A site made mostly of β-strands poses a mixed chemical problem: a binder has to satisfy exposed backbone groups, cover nonpolar side chains and accommodate charges of both signs. Here the site lay on a SipL SPOCS domain-containing protein from Pseudobacteroides, and the binder was an antibody Fv. All structures and binding outcomes below came from a structure prediction model, and none was measured experimentally.

Target sequence: MNSEIVLTSILLGSQDNIKSRKVLKGSFVLEEGQMDIYEIRKINAAICDVNDYEDEGTYYASGKVKVTMDYLVEKDCDNVESITYYLPFFLNREDKLEELQLERLSINVLFPRSLEIEAYVISCSCK

Starting Fv: VH: QVQLQESGPGLVKPSETLSLTCSISGVSISTQVLSWIRQSPGKGLEWIGYIYSSGSTYYNPSLKSRLTISVDTSKNQFSLKITSVTAADTAVYYCASGDKYLPSYFEYWGQGTPVTVSS VL: EIVLTQSPATLSVSPGGRASLSCRASQSIDDNFSWYQQKPGQAPRLVIYGTDVPGTDISPRFSGSRSGTDFNLTISRMQSGDFAVYFCQQGVGQTATFGQGTKLEIK

The predicted pose of the binder on its target:
């Protein structure tokens, strides 16, 4: 049984603010000692570990999308497990002052132990 | 600085057991996927298997019946045993690791240890 | 079974030139893909992971890309230390496989 969960952020201003976009996709399987997923309860995601690069006038950023998920291990229980996975990215920026944002996150749970995570990272002129 | 170092005999007789150890420093072993990879002139790079610090393993199906990978967290070491070796097991053996929270890749490598299977 | 096929087997490039190496996967592997550099007598070194993310201390002259199941490594402004053998690697599921290698040599 599969379940898809989609989170979308709302950008301040128009879509014309977006200067570049990167779509990231990763597949993960729970480690043998981790409890099976019954139901996802909470998802938190953020961009972290950002580094800036320059090569011959072109600007780049690298970083990771950190995705933390809390889940129930069985029906009718209070037991909540937490897992974290990262999606690394590397994208162009027109200006080193552009802001990185997580535009969209899609999590597809392939019950009981597999996840596919897709993330959209944007660089924008948001200030 | 992260360092991985292989150790073990460089010469093993046919039908005997190849046994290697990898020592790890500079990173917490609990955050890593710990892998063995070998390289031979005829077959290039071949992934052997991996182990987590919890003891969970996964082996290359082509070698699975002859393999044992073990971890000793108190010594920051993990090991490889291959039973019933033949000349086809002659290779340079590497230990390698990568962050278990990221998609699979091998960020850190030992320098490699050559192993010859010969009479 | 996922097979990675690298081309060409050998590529000759002048110092300062540009190299483009190809690796094709027999089926979809998304971004579970890495490139390694290996010089004689040394262990492989991670160059690119996640299709296009540079490894630690890797020059921006190295860039990765993907179109479907076709992956490329591009090396701009070739330096003497860049002449080596390059391997691609997929990490889908709980397995790993490597391509057969491309030797990048001085023209």
């Amino acid at each position: 049984m599969n379940s898809e969960i989609v989170l979308t952020s709302i950008l301040l201003g128009s879509q014309d603010n977006i200067k570049s976009r990167k779509v990231l996709k990763g597949s993960f399987v729970l480690e043998e000692g981790q409890m099976d997923i019954y139901e996802i309860r909470k998802i938190n995601a953020a961009i972290c570990d950002v580094n800036d690069y320059e090569d011959e006038g072109t600007y780049y950023a690298s970083g990771k999308v950190k995705v933390t998920m809390d889940y129930l291990v069985e029906k009718d229980c209070d037991n909540v497990e937490s897992i974290t996975y990262y999606l690394p990215f590397f994208l162009n920026r027109e200006d080193k002052l552009e802001e990185l944002q997580l535009e969209r996150l899609s999590i597809n749970v392939l019950f009981p132990r597999s996840l596919e995570i897709e993330a959209y990272v944007i660089s924008c002129s948001c200030k | 600085q992260v360092q991985l170092q292989e150790s073990g005999p460089g010469l093993v007789k046919p039908s005997e057991t190849l046994s290697l150890t990898c020592s790890i420093s500079g990173v917490s072993i609990s955050t890593q996927v710990l892998s063995w990879i070998r390289q031979s002139p005829g077959k290039g790079l071949e992934w052997i298997g991996y182990i987590y610090s919890s003891g969970s393993t996964y082996y290359n199906p082509s070698l699975k019946s002859r393999l044992t990978i073990s971890v000793d967290t108190s010594k920051n070491q993990f090991s490889l045993k291959i039973t019933s070796v033949t000349a086809a097991d002659t290779a340079v053996y590497y230990c390698a690791s990568g962050d278990k929270y990221l998609p699979s890749y091998f960020e850190y490598w030992g320098q490699g240890t050559p192993v010859t299977v010969s009479s | 079974e996922i097979v990675l096929t690298q081309s060409p087997a050998t590529l000759s490039v002048s110092p300062g030139g540009r190299a483009s190496l190809s690796c094709r996967a027999s089926q979809s592997i998304d971004d579970n893909f890495s490139w390694y550099q290996q010089k004689p007598g040394q262990a492989p070194r991670l160059v690119i992971y996640g299709t296009d993310v540079p490894g630690t201390d890797i020059s921006p002259r190295f860039s990765g890309s993907r179109s479907g199941t076709d992956f490329n490594l591009t090396i701009s402004r070739m330096q003497s230390g860049d002449f080596a053998v390059y391997f691609c690697q997929q990490g889908v599921g709980q397995t790993a496989t490597f391509g057969q290698g491309t030797k990048l040599e001085i023209k």

Binder residues are marked HC (heavy chain) or LC (light chain), and unmarked residues belong to the target. Numbering is sequential along each chain.

Initially, HC Tyr52, HC Ser54 and HC Lys100 surrounded Glu31, while HC residues 101 to 103 lay against Tyr86, Pro88 and their neighbours. The LC reached Lys22, Lys25, Asp55, Glu56 and the stretch from Pro88 to Phe90. Each variant was made from and compared with the reference, the best design so far.

The first variant changed HC tyrosine 52 to tryptophan and HC serine 54 to glycine. The modelled interaction got weaker. The larger ring rested against Glu31 as the old one had, but glycine had no hydroxyl to hydrogen-bond with that residue, which may explain the loss.

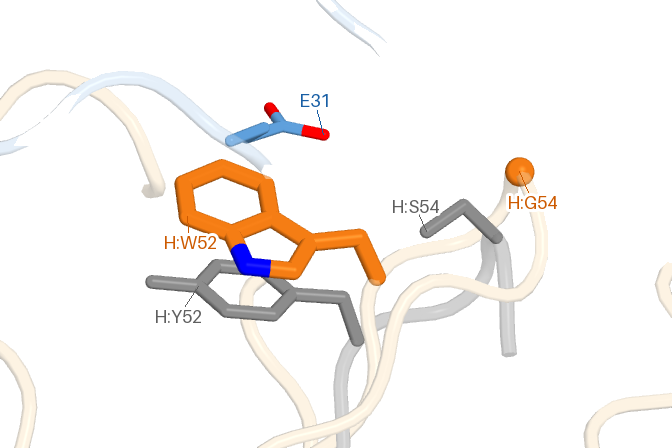
HC tyrosine 52 to tryptophan and HC serine 54 to glycine beside Glu31, with old side chains gray, new ones orange and target residues blue. Each close-up shows one of several predicted models, with close polar atoms joined by dashes; only those that persist from model to model count as bonds in the text.

Changing HC tyrosine 101 to isoleucine and LC tyrosine 49 to phenylalanine made the modelled interaction far weaker. HC Tyr101 had lain against Tyr86 and paired with its backbone, while LC Tyr49 had covered Pro88. The variant could not be placed reliably on the target, so no new contacts were available to explain the result.

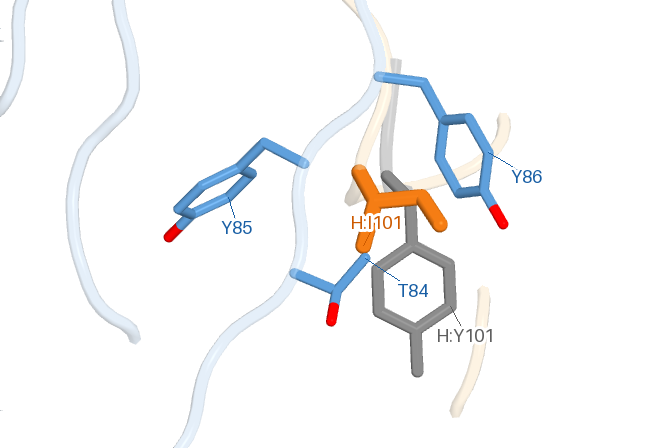
HC tyrosine 101 to isoleucine, with Thr84, Tyr85 and Tyr86.

When HC serine 54 to glycine was paired with LC asparagine 32 to tyrosine, the modelled interaction weakened. LC Asn32 had only grazed Ser27, whereas the tyrosine covered Gly26 and Ser27 and bonded to the latter's backbone. The hydrogen bond from HC Ser54 to Glu31 was again missing, and its loss perhaps outweighed these gains.

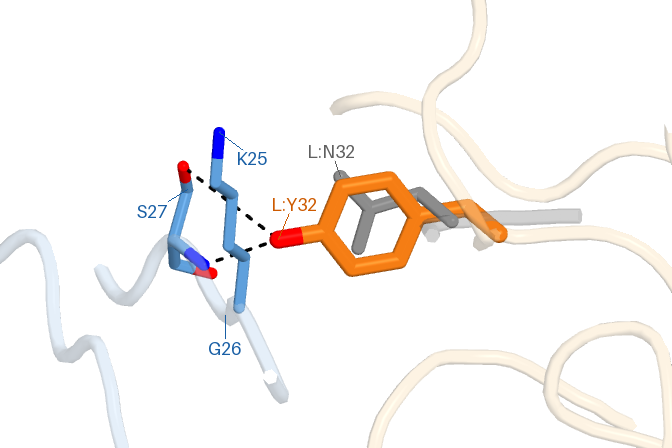
LC asparagine 32 to tyrosine, with Lys25, Gly26 and Ser27.

HC serine 56 to arginine with HC leucine 102 to isoleucine also gave a weaker modelled interaction. Arginine turned a hydrogen bond with Glu32 into a salt bridge, but HC Ser54 let go of Glu31. Isoleucine, which branches closer to the backbone than leucine, kept Lys64 and Tyr86 but no longer reached Pro88.

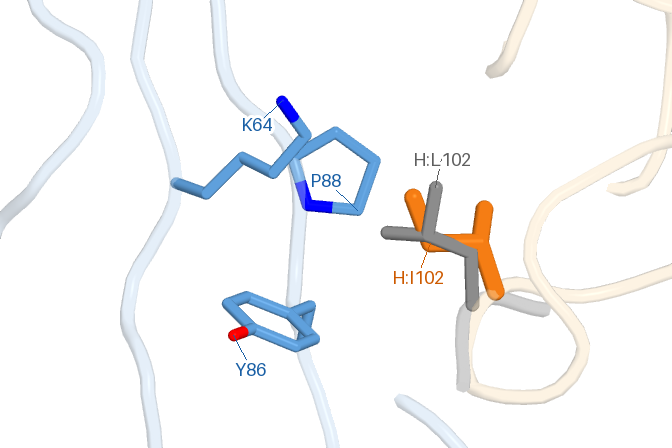
HC leucine 102 to isoleucine, with Lys64, Tyr86 and Pro88.

With HC leucine 102 to methionine and LC valine 92 to tyrosine, the modelled interaction got stronger, and both replacements entered the reference. Flexible methionine kept leucine's contacts with Lys64, Tyr86 and Pro88. The tyrosine lay against Ser27, where valine had made no lasting contact. Nearby, LC Asp30 gained a hydrogen bond to Ser27 and LC Asp31 paired backbones with Lys25. Better engagement of this strand was a plausible cause, although neither replacement was tested alone.

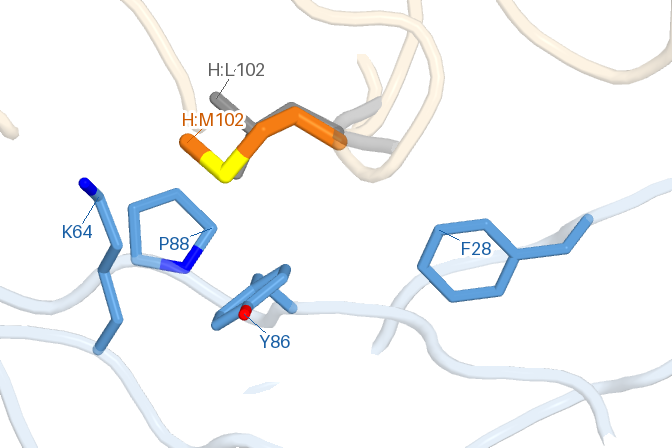
HC leucine 102 to methionine, with Phe28, Lys64, Tyr86 and Pro88.

The next variant took HC serine 56 to leucine and LC tyrosine 49 to asparagine, and its modelled interaction was weaker. Leucine, like the serine in this reference, only brushed the acidic loop. Asparagine barely reached Pro88, which the aromatic ring had covered, and the recently gained LC hydrogen bonds to Lys25 and Ser27 disappeared.

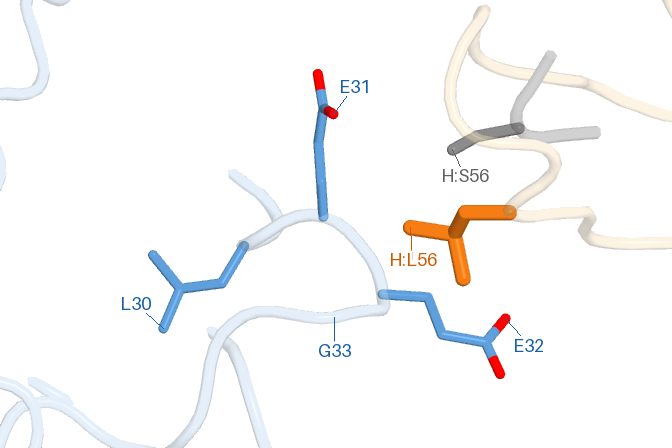
HC serine 56 to leucine, with the target's Leu30, Glu31, Glu32 and Gly33.

LC proline 54 to leucine together with LC tyrosine 92 to glycine weakened the modelled interaction. Leucine stayed on Phe90 and added Tyr53. Glycine gave up the ring's contact with Ser27, and both the LC Asp30 bond to Ser27 and the backbone pairing with Lys25 were lost, suggesting that LC Tyr92 helped to seat the neighbouring loop.

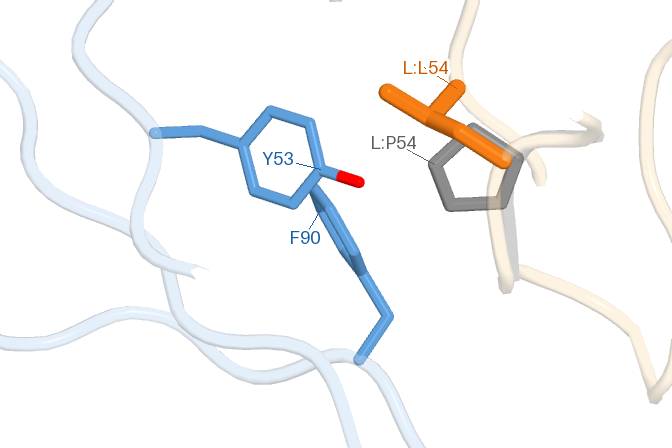
LC proline 54 to leucine, with Tyr53 and Phe90.

HC valine 33 to isoleucine and LC glutamine 94 to tyrosine came next. The modelled interaction strengthened, and this variant became the reference. Neither residue at HC position 33 made steady contact with the target. The tyrosine spanned Phe28 and Val29, where glutamine had met only Val29. LC Asn32 and the backbone of LC Gly93 gained hydrogen bonds to Ser27 as LC Asp30 lost its own, so the benefit may have come from a wider adjustment along the strand.

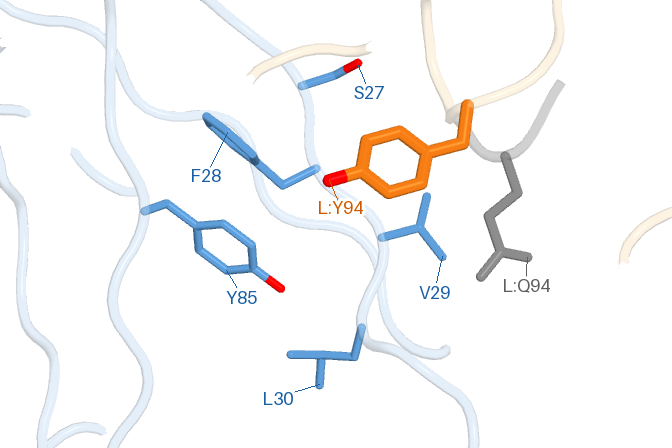
LC glutamine 94 to tyrosine, with Ser27, Phe28, Val29 and Tyr85.

Taking LC asparagine 32 to serine and LC tyrosine 94 to phenylalanine left the modelled interaction weaker. The shorter serine lost asparagine's contact with Gly26 and its hydrogen bonds to Ser27, and LC Gly93 released Ser27 as well. Phenylalanine kept only Val29. New bonds from HC Ser56 and LC Asp30 apparently did not compensate.

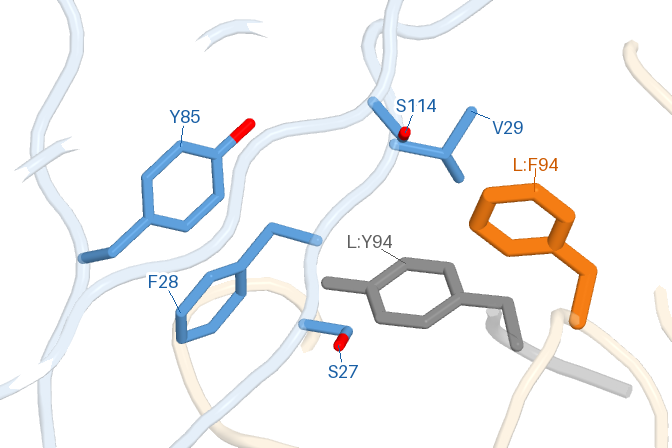
LC tyrosine 94 to phenylalanine, with Ser27, Phe28, Val29 and Tyr85.

For LC aspartate 31 to asparagine with LC tyrosine 94 to serine, the modelled interaction was much weaker. The aspartate had bonded to the backbone of Lys25, whereas asparagine bonded to that of Val23. Serine reached neither Phe28 nor Val29. Loosening the strand at separate points at once could account for the size of the drop.

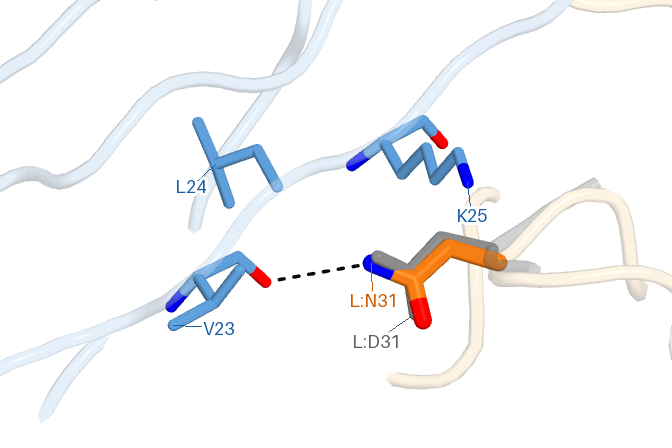
LC aspartate 31 to asparagine, with Val23, Leu24 and Lys25.

HC serine 56 to aspartate was combined with LC tyrosine 49 to alanine, and the modelled interaction weakened sharply. Serine had hydrogen-bonded to Glu32. Aspartate bonded to the loop's backbone but put a negative charge beside Glu31 and Glu32, where repulsion was likely. Alanine lost Pro88 altogether, and the backbone pairing of LC Asp31 with Lys25 also went.

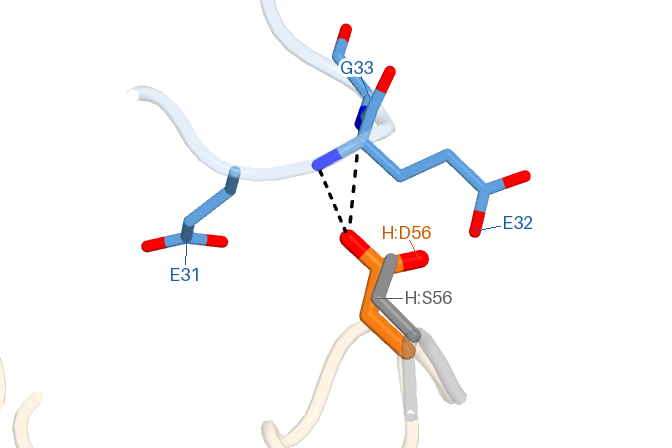
HC serine 56 to aspartate, with Glu31, Glu32 and Gly33.

A variant carrying HC serine 56 to arginine and HC proline 103 to asparagine had a far weaker modelled interaction. This time arginine found no stable partner in place of serine's bond to Glu32. Asparagine kept Phe28 but not Pro88, and Glu31 lost both its hydrogen bond from HC Ser54 and its salt bridge with HC Lys100. Proline's rigid ring may have been holding its loop in shape.

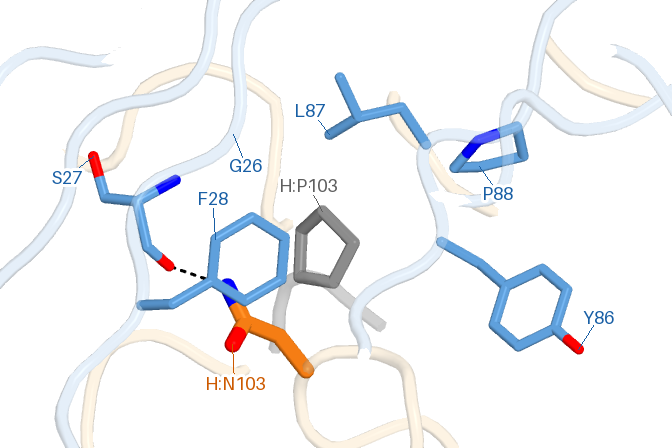
HC proline 103 to asparagine, with Phe28, Tyr86, Leu87 and Pro88.

Changing LC aspartate 30 to leucine and LC asparagine 32 to aspartate made the modelled interaction stronger, and both replacements were carried forward. LC Asp30 had touched Lys25 but sat near the like charge of Glu116. Leucine lay against Lys25, Gly26, Ser27 and Glu116. LC Asp32 preserved asparagine's hydrogen bonds and added packing against Ser27. Relief of repulsion and a closer fit could both have contributed.

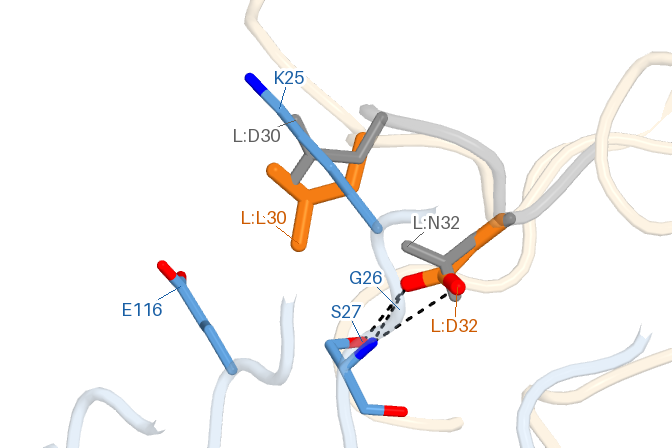
LC aspartate 30 to leucine and LC asparagine 32 to aspartate, with Lys25, Gly26, Ser27 and Glu116.

With HC serine 56 to lysine and LC tyrosine 92 to tryptophan, the modelled interaction became much weaker. Lysine leaned on Glu32, which serine had only skimmed, but HC Ser54 lost its bond to Glu31. Tryptophan stayed on Ser27 without the hydrogen bond that tyrosine made to Glu116 in this reference, and LC Gly93 no longer bonded to Ser27.

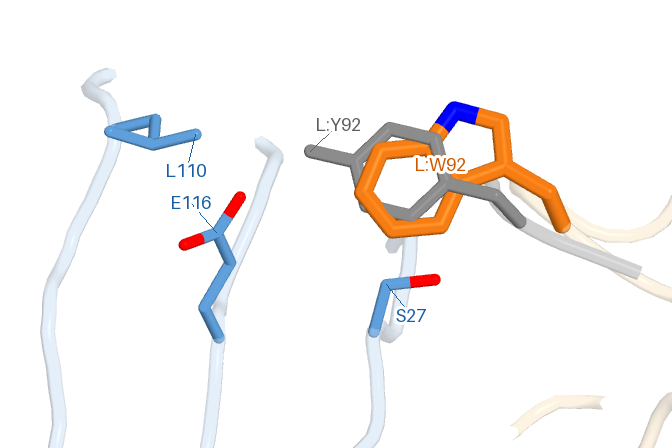
LC tyrosine 92 to tryptophan, with Ser27, Leu110 and Glu116.

HC tyrosine 101 to lysine and LC aspartate 32 to glycine together weakened the modelled interaction. Lysine retained both the packing and the backbone pairing with Tyr86. Glycine surrendered the aspartate's hold on Gly26 and Ser27, which made it the likelier cause, though the pair was not separated.

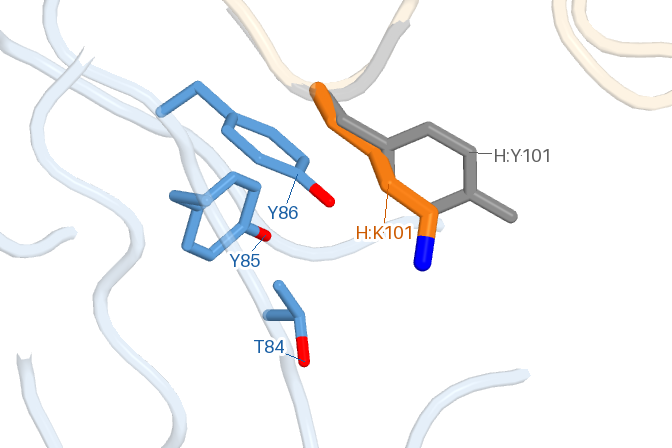
HC tyrosine 101 to lysine, with Thr84, Tyr85 and Tyr86.

After LC proline 54 to threonine and LC tyrosine 94 to histidine, the modelled interaction was about the same, and the reference stood. Threonine took over proline's contact with Phe90. Histidine kept Val29 but not Phe28, suggesting that reaching Phe28 from this position was dispensable.

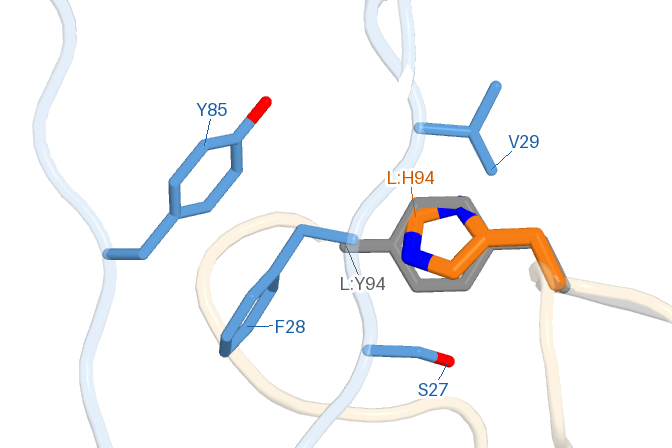
LC tyrosine 94 to histidine, with Ser27, Phe28, Val29 and Tyr85.

LC leucine 30 to valine with LC glycine 93 to valine left the modelled interaction essentially unchanged, and neither was kept. LC Val30 touched only Lys25 and Gly26 but, like leucine, brought no charge near Glu116. LC Val93 preserved the bond to Ser27, which ran through the binder's backbone.

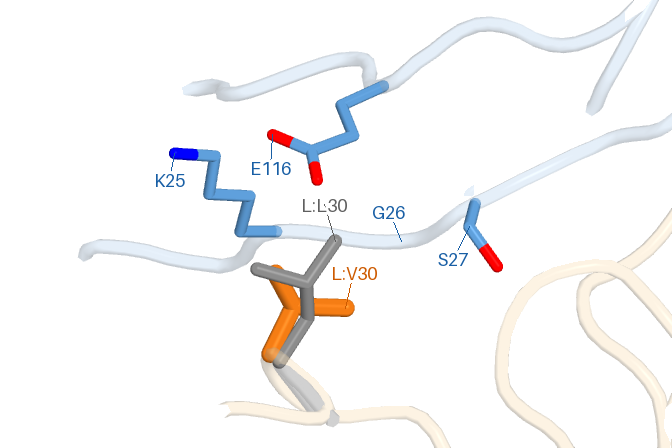
LC leucine 30 to valine, with Lys25, Gly26, Ser27 and Glu116.

The best design overall therefore carried HC Ile33, HC Met102, LC Leu30, LC Asp32, LC Tyr92 and LC Tyr94. Its modelled interaction was far stronger than that of the starting Fv, and its interface was predicted with confidence.

Final Fv: VH: QVQLQESGPGLVKPSETLSLTCSISGVSISTQILSWIRQSPGKGLEWIGYIYSSGSTYYNPSLKSRLTISVDTSKNQFSLKITSVTAADTAVYYCASGDKYMPSYFEYWGQGTPVTVSS VL: EIVLTQSPATLSVSPGGRASLSCRASQSILDDFSWYQQKPGQAPRLVIYGTDVPGTDISPRFSGSRSGTDFNLTISRMQSGDFAVYFCQQGYGYTATFGQGTKLEIK

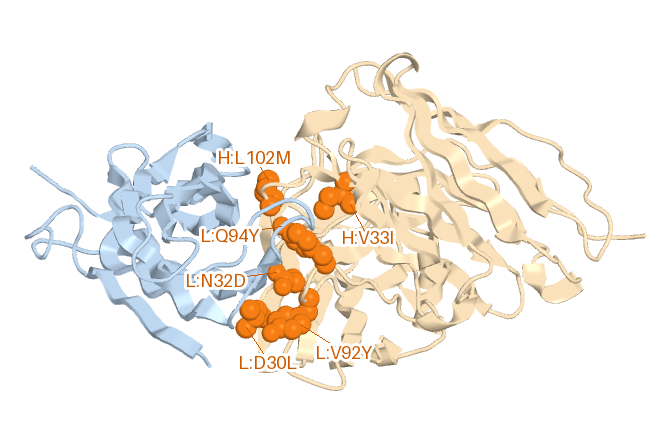
The final complex, with the target pale blue, the binder pale orange and side chains that differ from the start as orange spheres.

Because replacements came in pairs, the preferences of single positions remained inferences. Above all, the predictions favored close engagement of the strand from Lys25 to Val29. That meant an uncharged aliphatic residue at LC 30, LC Asp31 on the Lys25 backbone, aspartate or asparagine at LC 32 to bond with Ser27, tyrosine at LC 92 between Ser27 and Glu116, and a ring such as tyrosine or histidine at LC 94 over Val29.

Around Tyr86, Pro88 and Phe28, they favored backbone pairing from HC Tyr101, a flexible nonpolar side chain such as methionine at HC 102, and retention of HC Pro103 and LC Tyr49. At the acidic loop they favored HC Ser54 and HC Lys100 on Glu31, with a small, neutral serine at HC 56. The choices to avoid, by these predictions, were bulk or charge of either sign at HC 56, an acid beside Glu116, and shrinking the side chains that held Glu31, Ser27, Val29 or Pro88.